# Mutational analysis of a minibinder against a GreA/GreB C-terminal domain protein

The target was a transcription elongation factor GreA/GreB C-terminal domain-containing protein from Alphaproteobacteria.

Target sequence: MMARLAETVSTEHMPPIIIAEEQFDELSEIAERLAGVLPEVSHFLDQELVRAKLLPLNHVPANVVTVNSTVEFIFGMKGRKVTLTLVYPSANSDGPDNVSIASPVGVALLGLSEGQTMSWSSRYGELRWLKVVKVARPAR

Starting binder, 88 residues: MTKVELSKEITELLRKFLDAPPGKAAEADKNRLIDLANQLKDAVVKDMGLPPDDPDVRYVAALARNLVEAVRNDDQAKADVYAFLLAS

Here is the predicted structure of the unmutated complex.
Amino acid sequence: MMARLAETVSTEHMPPIIIAEEQFDELSEIAERLAGVLPEVSHFLDQELVRAKLLPLNHVPANVVTVNSTVEFIFGMKGRKVTLTLVYPSANSDGPDNVSIASPVGVALLGLSEGQTMSWSSRYGELRWLKVVKVARPAR
Amino acid sequence: MTKVELSKEITELLRKFLDAPPGKAAEADKNRLIDLANQLKDAVVKDMGLPPDDPDVRYVAALARNLVEAVRNDDQAKADVYAFLLAS
Repeated sequence: MMARLAETVSTEHMPPIIIAEEQFDELSEIAERLAGVLPEVSHFLDQELVRAKLLPLNHVPANVVTVNSTVEFIFGMKGRKVTLTLVYPSANSDGPDNVSIASPVGVALLGLSEGQTMSWSSRYGELRWLKVVKVARPAR
Repeated sequence: MTKVELSKEITELLRKFLDAPPGKAAEADKNRLIDLANQLKDAVVKDMGLPPDDPDVRYVAALARNLVEAVRNDDQAKADVYAFLLAS
């Protein structure tokens, strides 16, 4: 008998998130720019910004994903670990080890703490999820 | 092929690539996945109607390039992420 498909969260689970106050305005501007190009990502980012707890960056715990954090997380069809750096959209954000905040995966990672699982509905209505394993904040 | 058809075929072929033990995926499947990734990138960029140096165009091109590199290196975890992003 074939193994059942991997059991995942059957409903959306959006844990509390923390966003640095210093990053809020730029994230809001990104959401605005995406509205005409990637409206589903724009909406998702807006939702996260509205629900987030805002703290000064120096009060954001070290295990919380911020922009420019390097994040090890579990994602995908097989639930494998991958390590990528969450970056702002820029001419230099296209490296092989980066994920843009202007993407569903980037938005889902933002503000999560180590150990948290996040799930959301894709633009096609499919449930997607990821789990943060390790966060390395930038030195600055 | 349309973006929808390309996305569906990429997803099916990605599943086959991921089901293989790491480093054991059939070369034909890897080559087909790479070909489809480049076709989807071209279709998405065409639909955008933006200049080639626009940051959004460059981002889509980078997703395809990163997917191709991941497939060539048998990096299943990165291939999964970048294929999802390119097709979404």

All structures and binding effects described here were predicted by computation, and none was measured.

Step 1. The R15H and R58H mutations were predicted to leave affinity about the same. In the binder's first helix, histidine took over the packing of R15 against target M77. In the third helix, R58 had lain against target A91 and hydrogen-bonded to its backbone, whereas H58 found no stable partner. That loop contact therefore seemed dispensable. The starting design remained the parent, the best design so far and the basis for the next step.

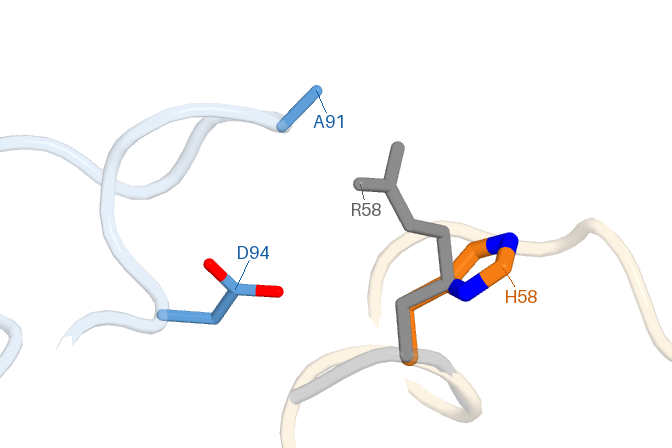
R58H near target A91 and D94, with the old side chain in gray, the new one in orange and target residues in blue. Here and below, any dashes link polar atoms that lie close in one sampled model; the discussion ignores those that don't recur across predictions.

Step 2. When the binder underwent E69A and D80P, its complex was predicted to form about as readily as the parent's. E69, in the third helix, had only grazed target P96, so alanine gave up little. D80, in the fourth, had rested on target G76 and hydrogen-bonded to the backbone of M77, while proline merely brushed target F75. New packing of binder S88 on target P104 may have offset the loss, although binder K3 also came near the like-charged target R123. Neither mutation was kept.

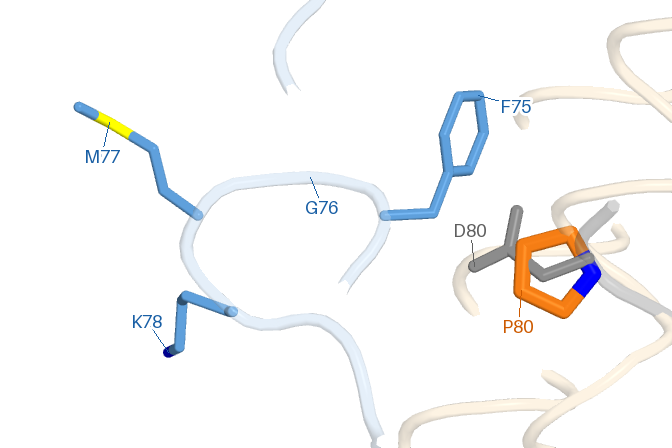
D80P beside target F75, G76, M77 and K78.

Step 3. The prediction for R15P with Q76Y was that binding stayed essentially unchanged. Proline still packed on target M77, suggesting that this contact did not need arginine's charge. In the binder's fourth helix, tyrosine preserved the packing of Q76 on target R80 but not its hydrogen bond. Elsewhere, binder R65 gained a hydrogen bond to the backbone of target D94, and binder Y82 lost its bond to that of N98. These exchanges apparently balanced, and the parent was retained.

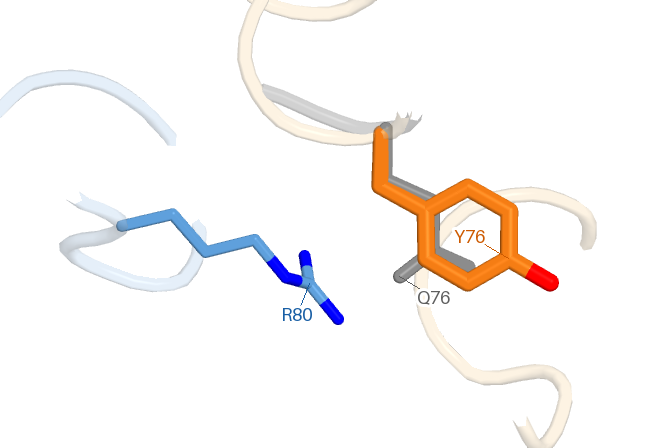
Q76Y beside target R80.

Step 4. As modelled, the combination of L18E, M48T and S88F was a large loss for binding. L18, in the binder's first helix, had packed on target M77 and K78, but glutamate held only K78. T48, in the second helix, lost methionine's faint contact with target V37. At the binder's C terminus, phenylalanine turned a light touch on target P104 and R123 into packing on E40, V41 and P104. Meanwhile, binder Q76 and D80 lost their hydrogen bonds to the target. The added bulk may have disturbed the fourth helix's seating, but no single mutation could be blamed, and all were discarded.

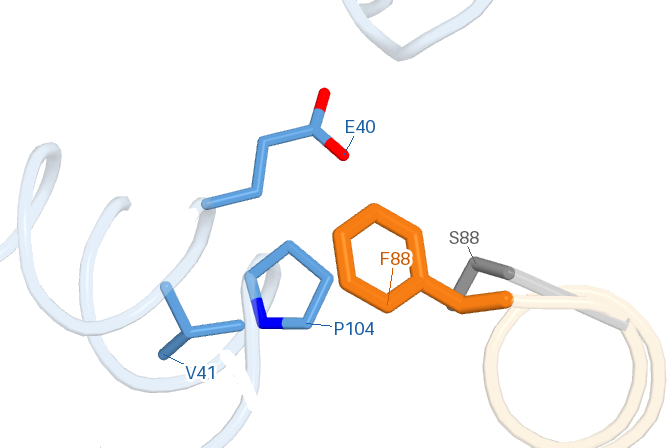
S88F with target E40, V41 and P104.

Step 5. The A87L variant, set against the parent, was a stronger predicted binder. Alanine, at the end of the fourth helix, had hardly reached target Y124, whereas L87 hydrogen-bonded to it through the binder's backbone. Binder V81 also gained packing on target L84, while binder L18 lost its packing on target K78. A leucine side chain cannot form hydrogen bonds, so the benefit was probably indirect, arising from how the helix end settled. This variant became the parent.

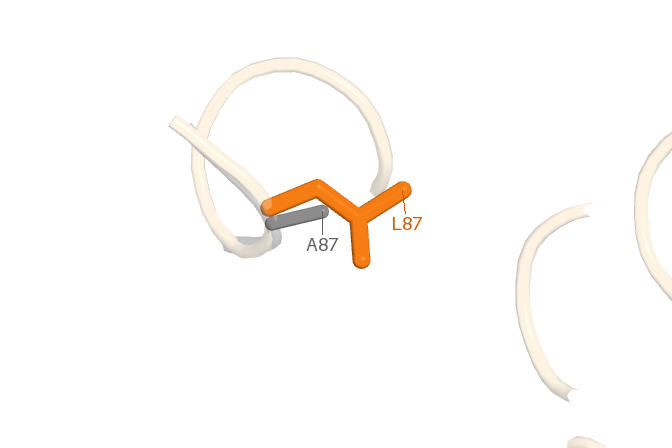
A87L, with no target residue near enough to be drawn.

Step 6. With R65T, L85A and L87H in place, the binder underperformed the parent in the prediction. Threonine removed a marginal third-helix contact with target S93. In the fourth helix, L85 had packed on target V105, but alanine only skimmed S103 and P104. H87 lacked the backbone hydrogen bond to target Y124. New packing by binder M48 and Y59 evidently did not compensate. Lost hydrophobic burial at position 85 was a plausible cause, though it was not isolated. The parent stood.

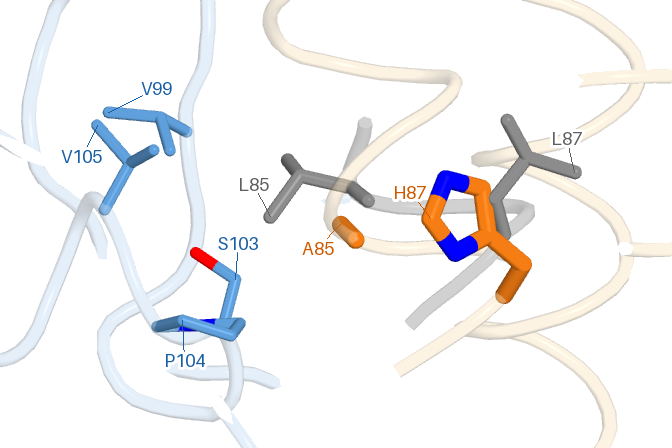
L85A and L87H with target V99, S103, P104 and V105.

Step 7. The R15N and A62M mutations compromised predicted affinity. Unlike histidine and proline before it, asparagine at position 15 let go of target M77. In the third helix, A62 had sat lightly against target N92 and S93, and the longer methionine packed on D94, placing a nonpolar group against a carboxylate. Binder D80 gained packing on target F75 but lost its hydrogen bond to the M77 backbone, and binder V81 left target L84. Either mutation could have been responsible, and neither was carried forward.

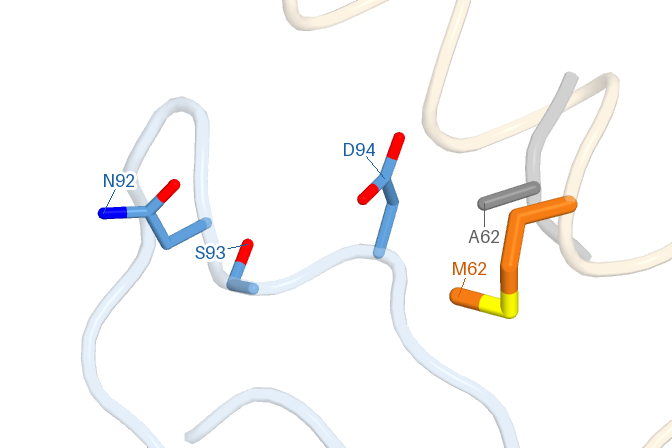
A62M beside target N92, S93 and D94.

Step 8. When the binder underwent A62N and K78V, the complex was expected to form less readily. N62 packed on target D94, as methionine had. Binder K78, in the fourth helix, had formed a salt bridge with target D97, which the short, uncharged valine could not replace; it only grazed target V82, L84 and P96. Gains elsewhere, including a hydrogen bond from binder N66 to the target D94 backbone, were insufficient. Both enlargements of A62 had now accompanied a decline, hinting at limited room there. The parent was unchanged.

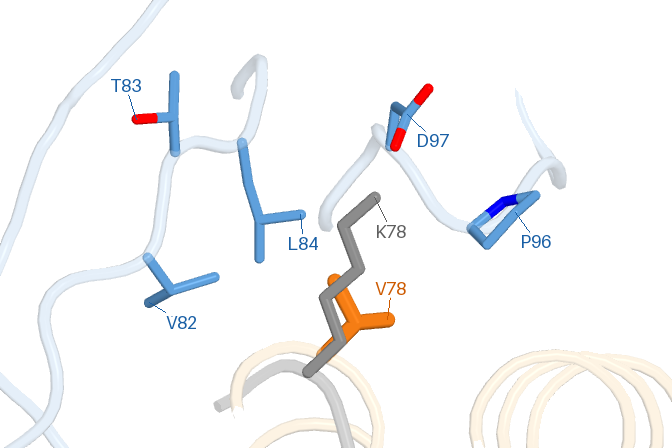
Binder mutation K78V with target V82, T83, L84, P96 and D97.

Step 9. The calculation indicated that R15Y with K78R greatly weakened binding. Tyrosine maintained the packing on target M77. Arginine kept the positive charge at binder position 78 yet made only glancing contact with target V82, P96 and D97, and the salt bridge disappeared. Nearby, binder A77 and V81 lost their packing on target V82 and L84, respectively. Charge alone thus seemed insufficient, and the broader guanidinium group may have fitted poorly against this strand. The variant was set aside.

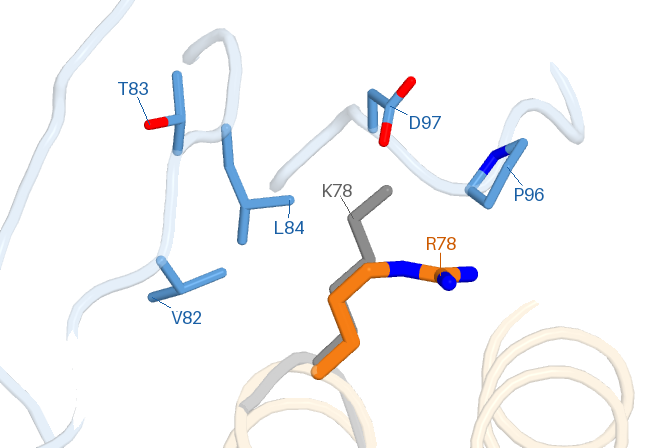
Binder mutation K78R with target V82, T83, L84, P96 and D97.

Step 10. In the model, L50V, L87A and S88K together amounted to a large loss for binding. Valine brought binder loop position 50, previously without a steady contact, just within reach of target V37. Restoring A87 undid step 5 and removed the backbone hydrogen bond to target Y124. K88 made only a slight contact with target R123, another positive residue. The reversion probably explained part of the decline, and charge repulsion may have added to it. None of these mutations was kept.

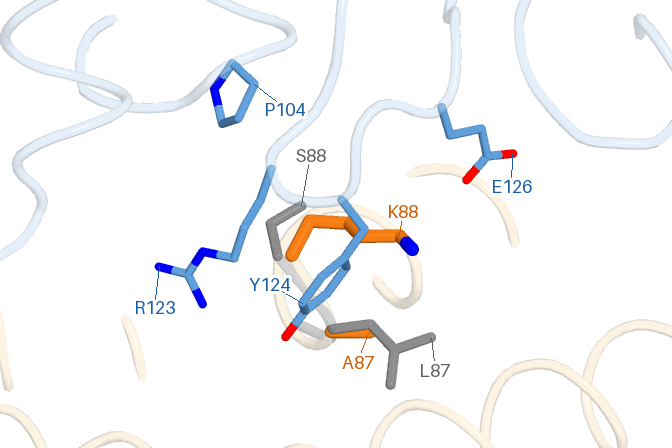
S88K and L87A with target P104, R123, Y124 and E126.

Step 11. The variant carrying L18F and L85G, compared with the parent, was a far weaker predicted binder. Phenylalanine packed on target M77 and K78 but lost the hydrogen bond that the L18 backbone made with target R80 in this parent. Glycine abandoned target V105 and scarcely met P104. It also tends to destabilize helices, so position 85 may have suffered in both packing and structure. As in step 6, binder Y59 gained packing on target L38 and A102 without rescuing the design, and the parent was retained.

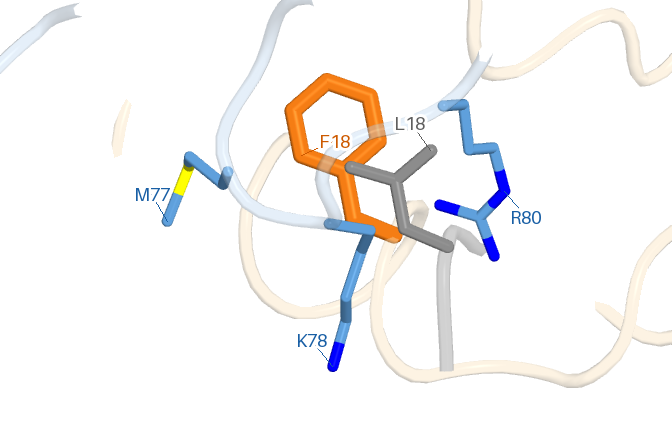
L18F beside target M77, K78 and R80.

Step 12. With L87S and S88N in place, the binder outperformed the parent in predicted binding. S87 gave up the backbone hydrogen bond to target Y124 and lay loosely near S122, Y124 and R128. N88, however, packed on target P104, V105 and R128 and hydrogen-bonded to R128, a natural partner for an amide oxygen. The whole binder shifted, bringing K3, V4 and S7 of its first helix onto target Y124 while its L18 and Q76 released target R80. The gain may have come as much from this new pose as from either side chain. The double mutant became the parent.

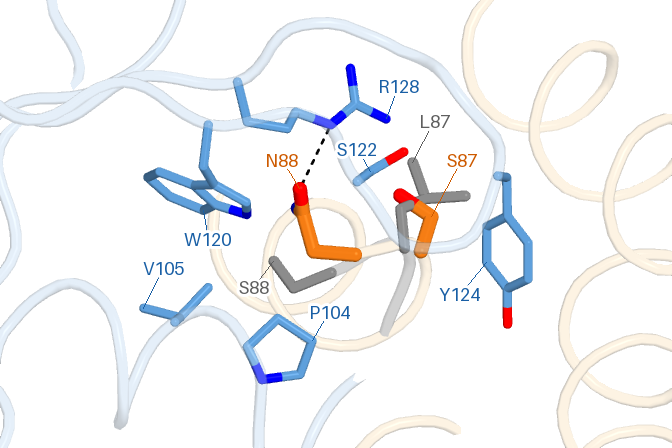
S88N and L87S with target P104, V105, W120, S122, Y124 and R128, the old binder being superimposed on the new pose.

Step 13. The K3M and L86I mutations severely compromised predicted affinity. Binder K3 had packed on target Y124, and L86, in the fourth helix, had brushed target R123. Neither replacement held a stable contact. The pose moved again: binder V4 and S7 left target Y124 and binder M48 left V37, while binder R15 and L18 returned to target M77 and R80. This partial reversal of step 12 suggested that the first helix's hold on Y124 mattered. Both mutations were dropped.

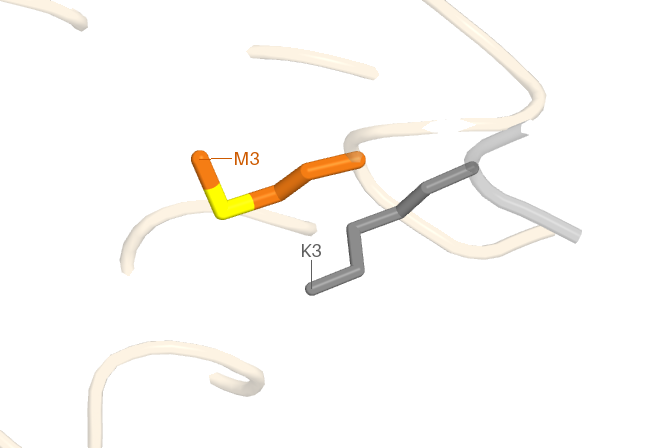
K3M, with the old binder superimposed on the new pose and no target residue near enough to be drawn.

Step 14. When the binder underwent D19N and P55G, its complex was predicted to form much less readily. Asparagine reduced the first helix's salt bridge with target K78 to a hydrogen bond. P55, in the third helix, had packed on target P89 and S90, whereas the flexible glycine only grazed S90. The binder shifted, its K3 and S7 leaving target Y124 and its M48 leaving V37, although its own K78 regained the salt bridge to target D97. Weakening these outlying anchors plausibly unsettled the pose. The parent stood.

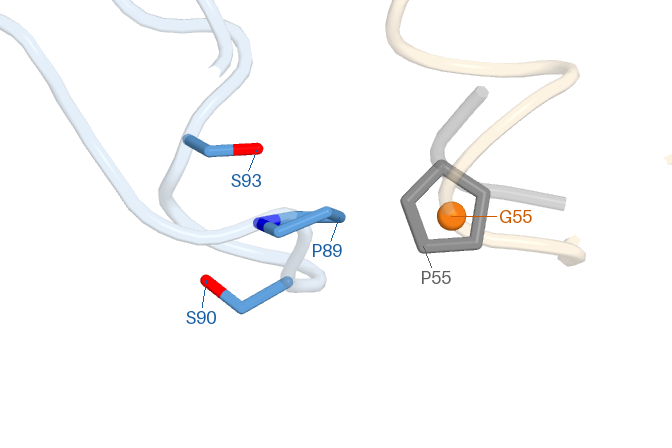
P55G beside target P89, S90 and S93.

Step 15. The prediction was that V4T, V81T and N88S together strengthened binding. Threonine, similar in shape to valine, preserved packing on target Y124 at position 4 and on target V82 at position 81, though the latter lost target F75. S88 gave up asparagine's contacts with target V105 and R128, but stayed on P104 and formed a backbone-to-backbone hydrogen bond with R123. Along the first helix, binder S7 and T11 gained hydrogen bonds to target E126, and K8 packed against it. Hydroxyl groups suit a carboxylate, so this network offered a likely explanation, although no one mutation could be credited. The variant became the parent.

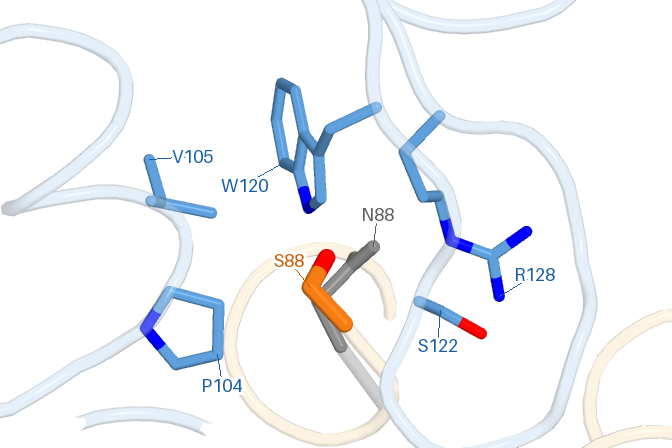
N88S with target P104, V105, W120, S122 and R128.

Step 16. As computed, K3I with L18F was a loss for binding. Isoleucine still packed on target Y124, but phenylalanine lost the contact of L18 with target K78. Between these positions, binder S7 and T11 lost their hydrogen bonds to target E126, and binder R15 left M77. Changing both ends of this stretch may have displaced the first helix enough to break the network. Neither mutation was kept.

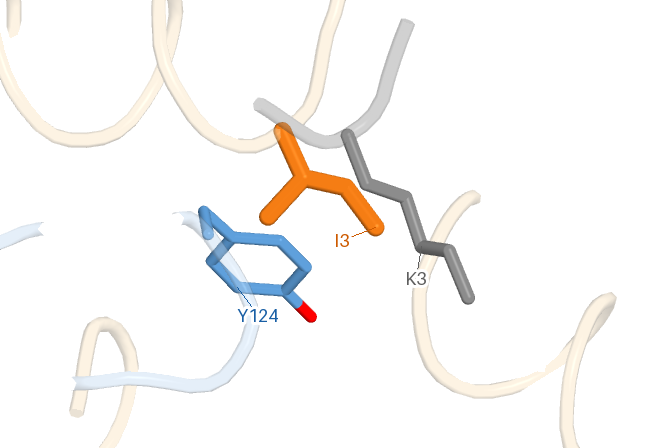
K3I beside target Y124.

The best design overall was that of step 15, which was predicted to bind far better than the start and had a confidently modelled interface. It differed from the start only by V4T, V81T and A87S, since position 88 had returned to serine.

Final sequence: MTKTELSKEITELLRKFLDAPPGKAAEADKNRLIDLANQLKDAVVKDMGLPPDDPDVRYVAALARNLVEAVRNDDQAKADTYAFLLSS

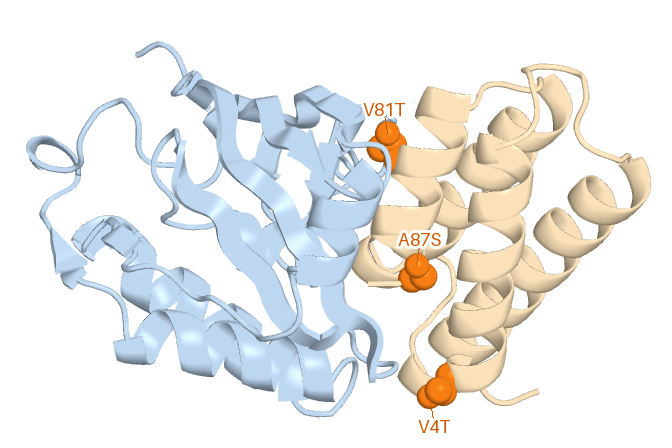
The final complex, with the target in pale blue, the binder in pale orange and side chains differing from the start as orange spheres.

The predictions favored a hydrophobic center on the binder's fourth helix, with aromatic F84 against target F75, V105, W120 and R128, and L85 against target L84 and V105. Around it, binder T81 packed on target V82, binder D80 paired with target R80, and binder Y82 hydrogen-bonded to the target P96 backbone. Small polar residues suited positions 87 and 88, where they bonded to target R128 and R123.

On the first helix, the favored arrangement placed K3 and T4 on target Y124, the hydroxyls of S7 and T11 at target E126, and L18 and the acidic D19 at target K78. Across the rest of the binder, M48 and L50 covered target V37, P55 rested on target P89 and S90, and Y59 lay on target V99 and S100. Binder D56 and R58 supplied charges complementary to target R33 and D94.

The predictions disfavored designs that shortened binder L85, enlarged A62, placed phenylalanine or lysine at position 88, or replaced K3, L18, D19, P55 or K78. These mutations were all tested in combination with others, so each warning remained an inference. Overall, the models favored modest side chains that let the first and fourth helices engage the target together over bulk added at any one site.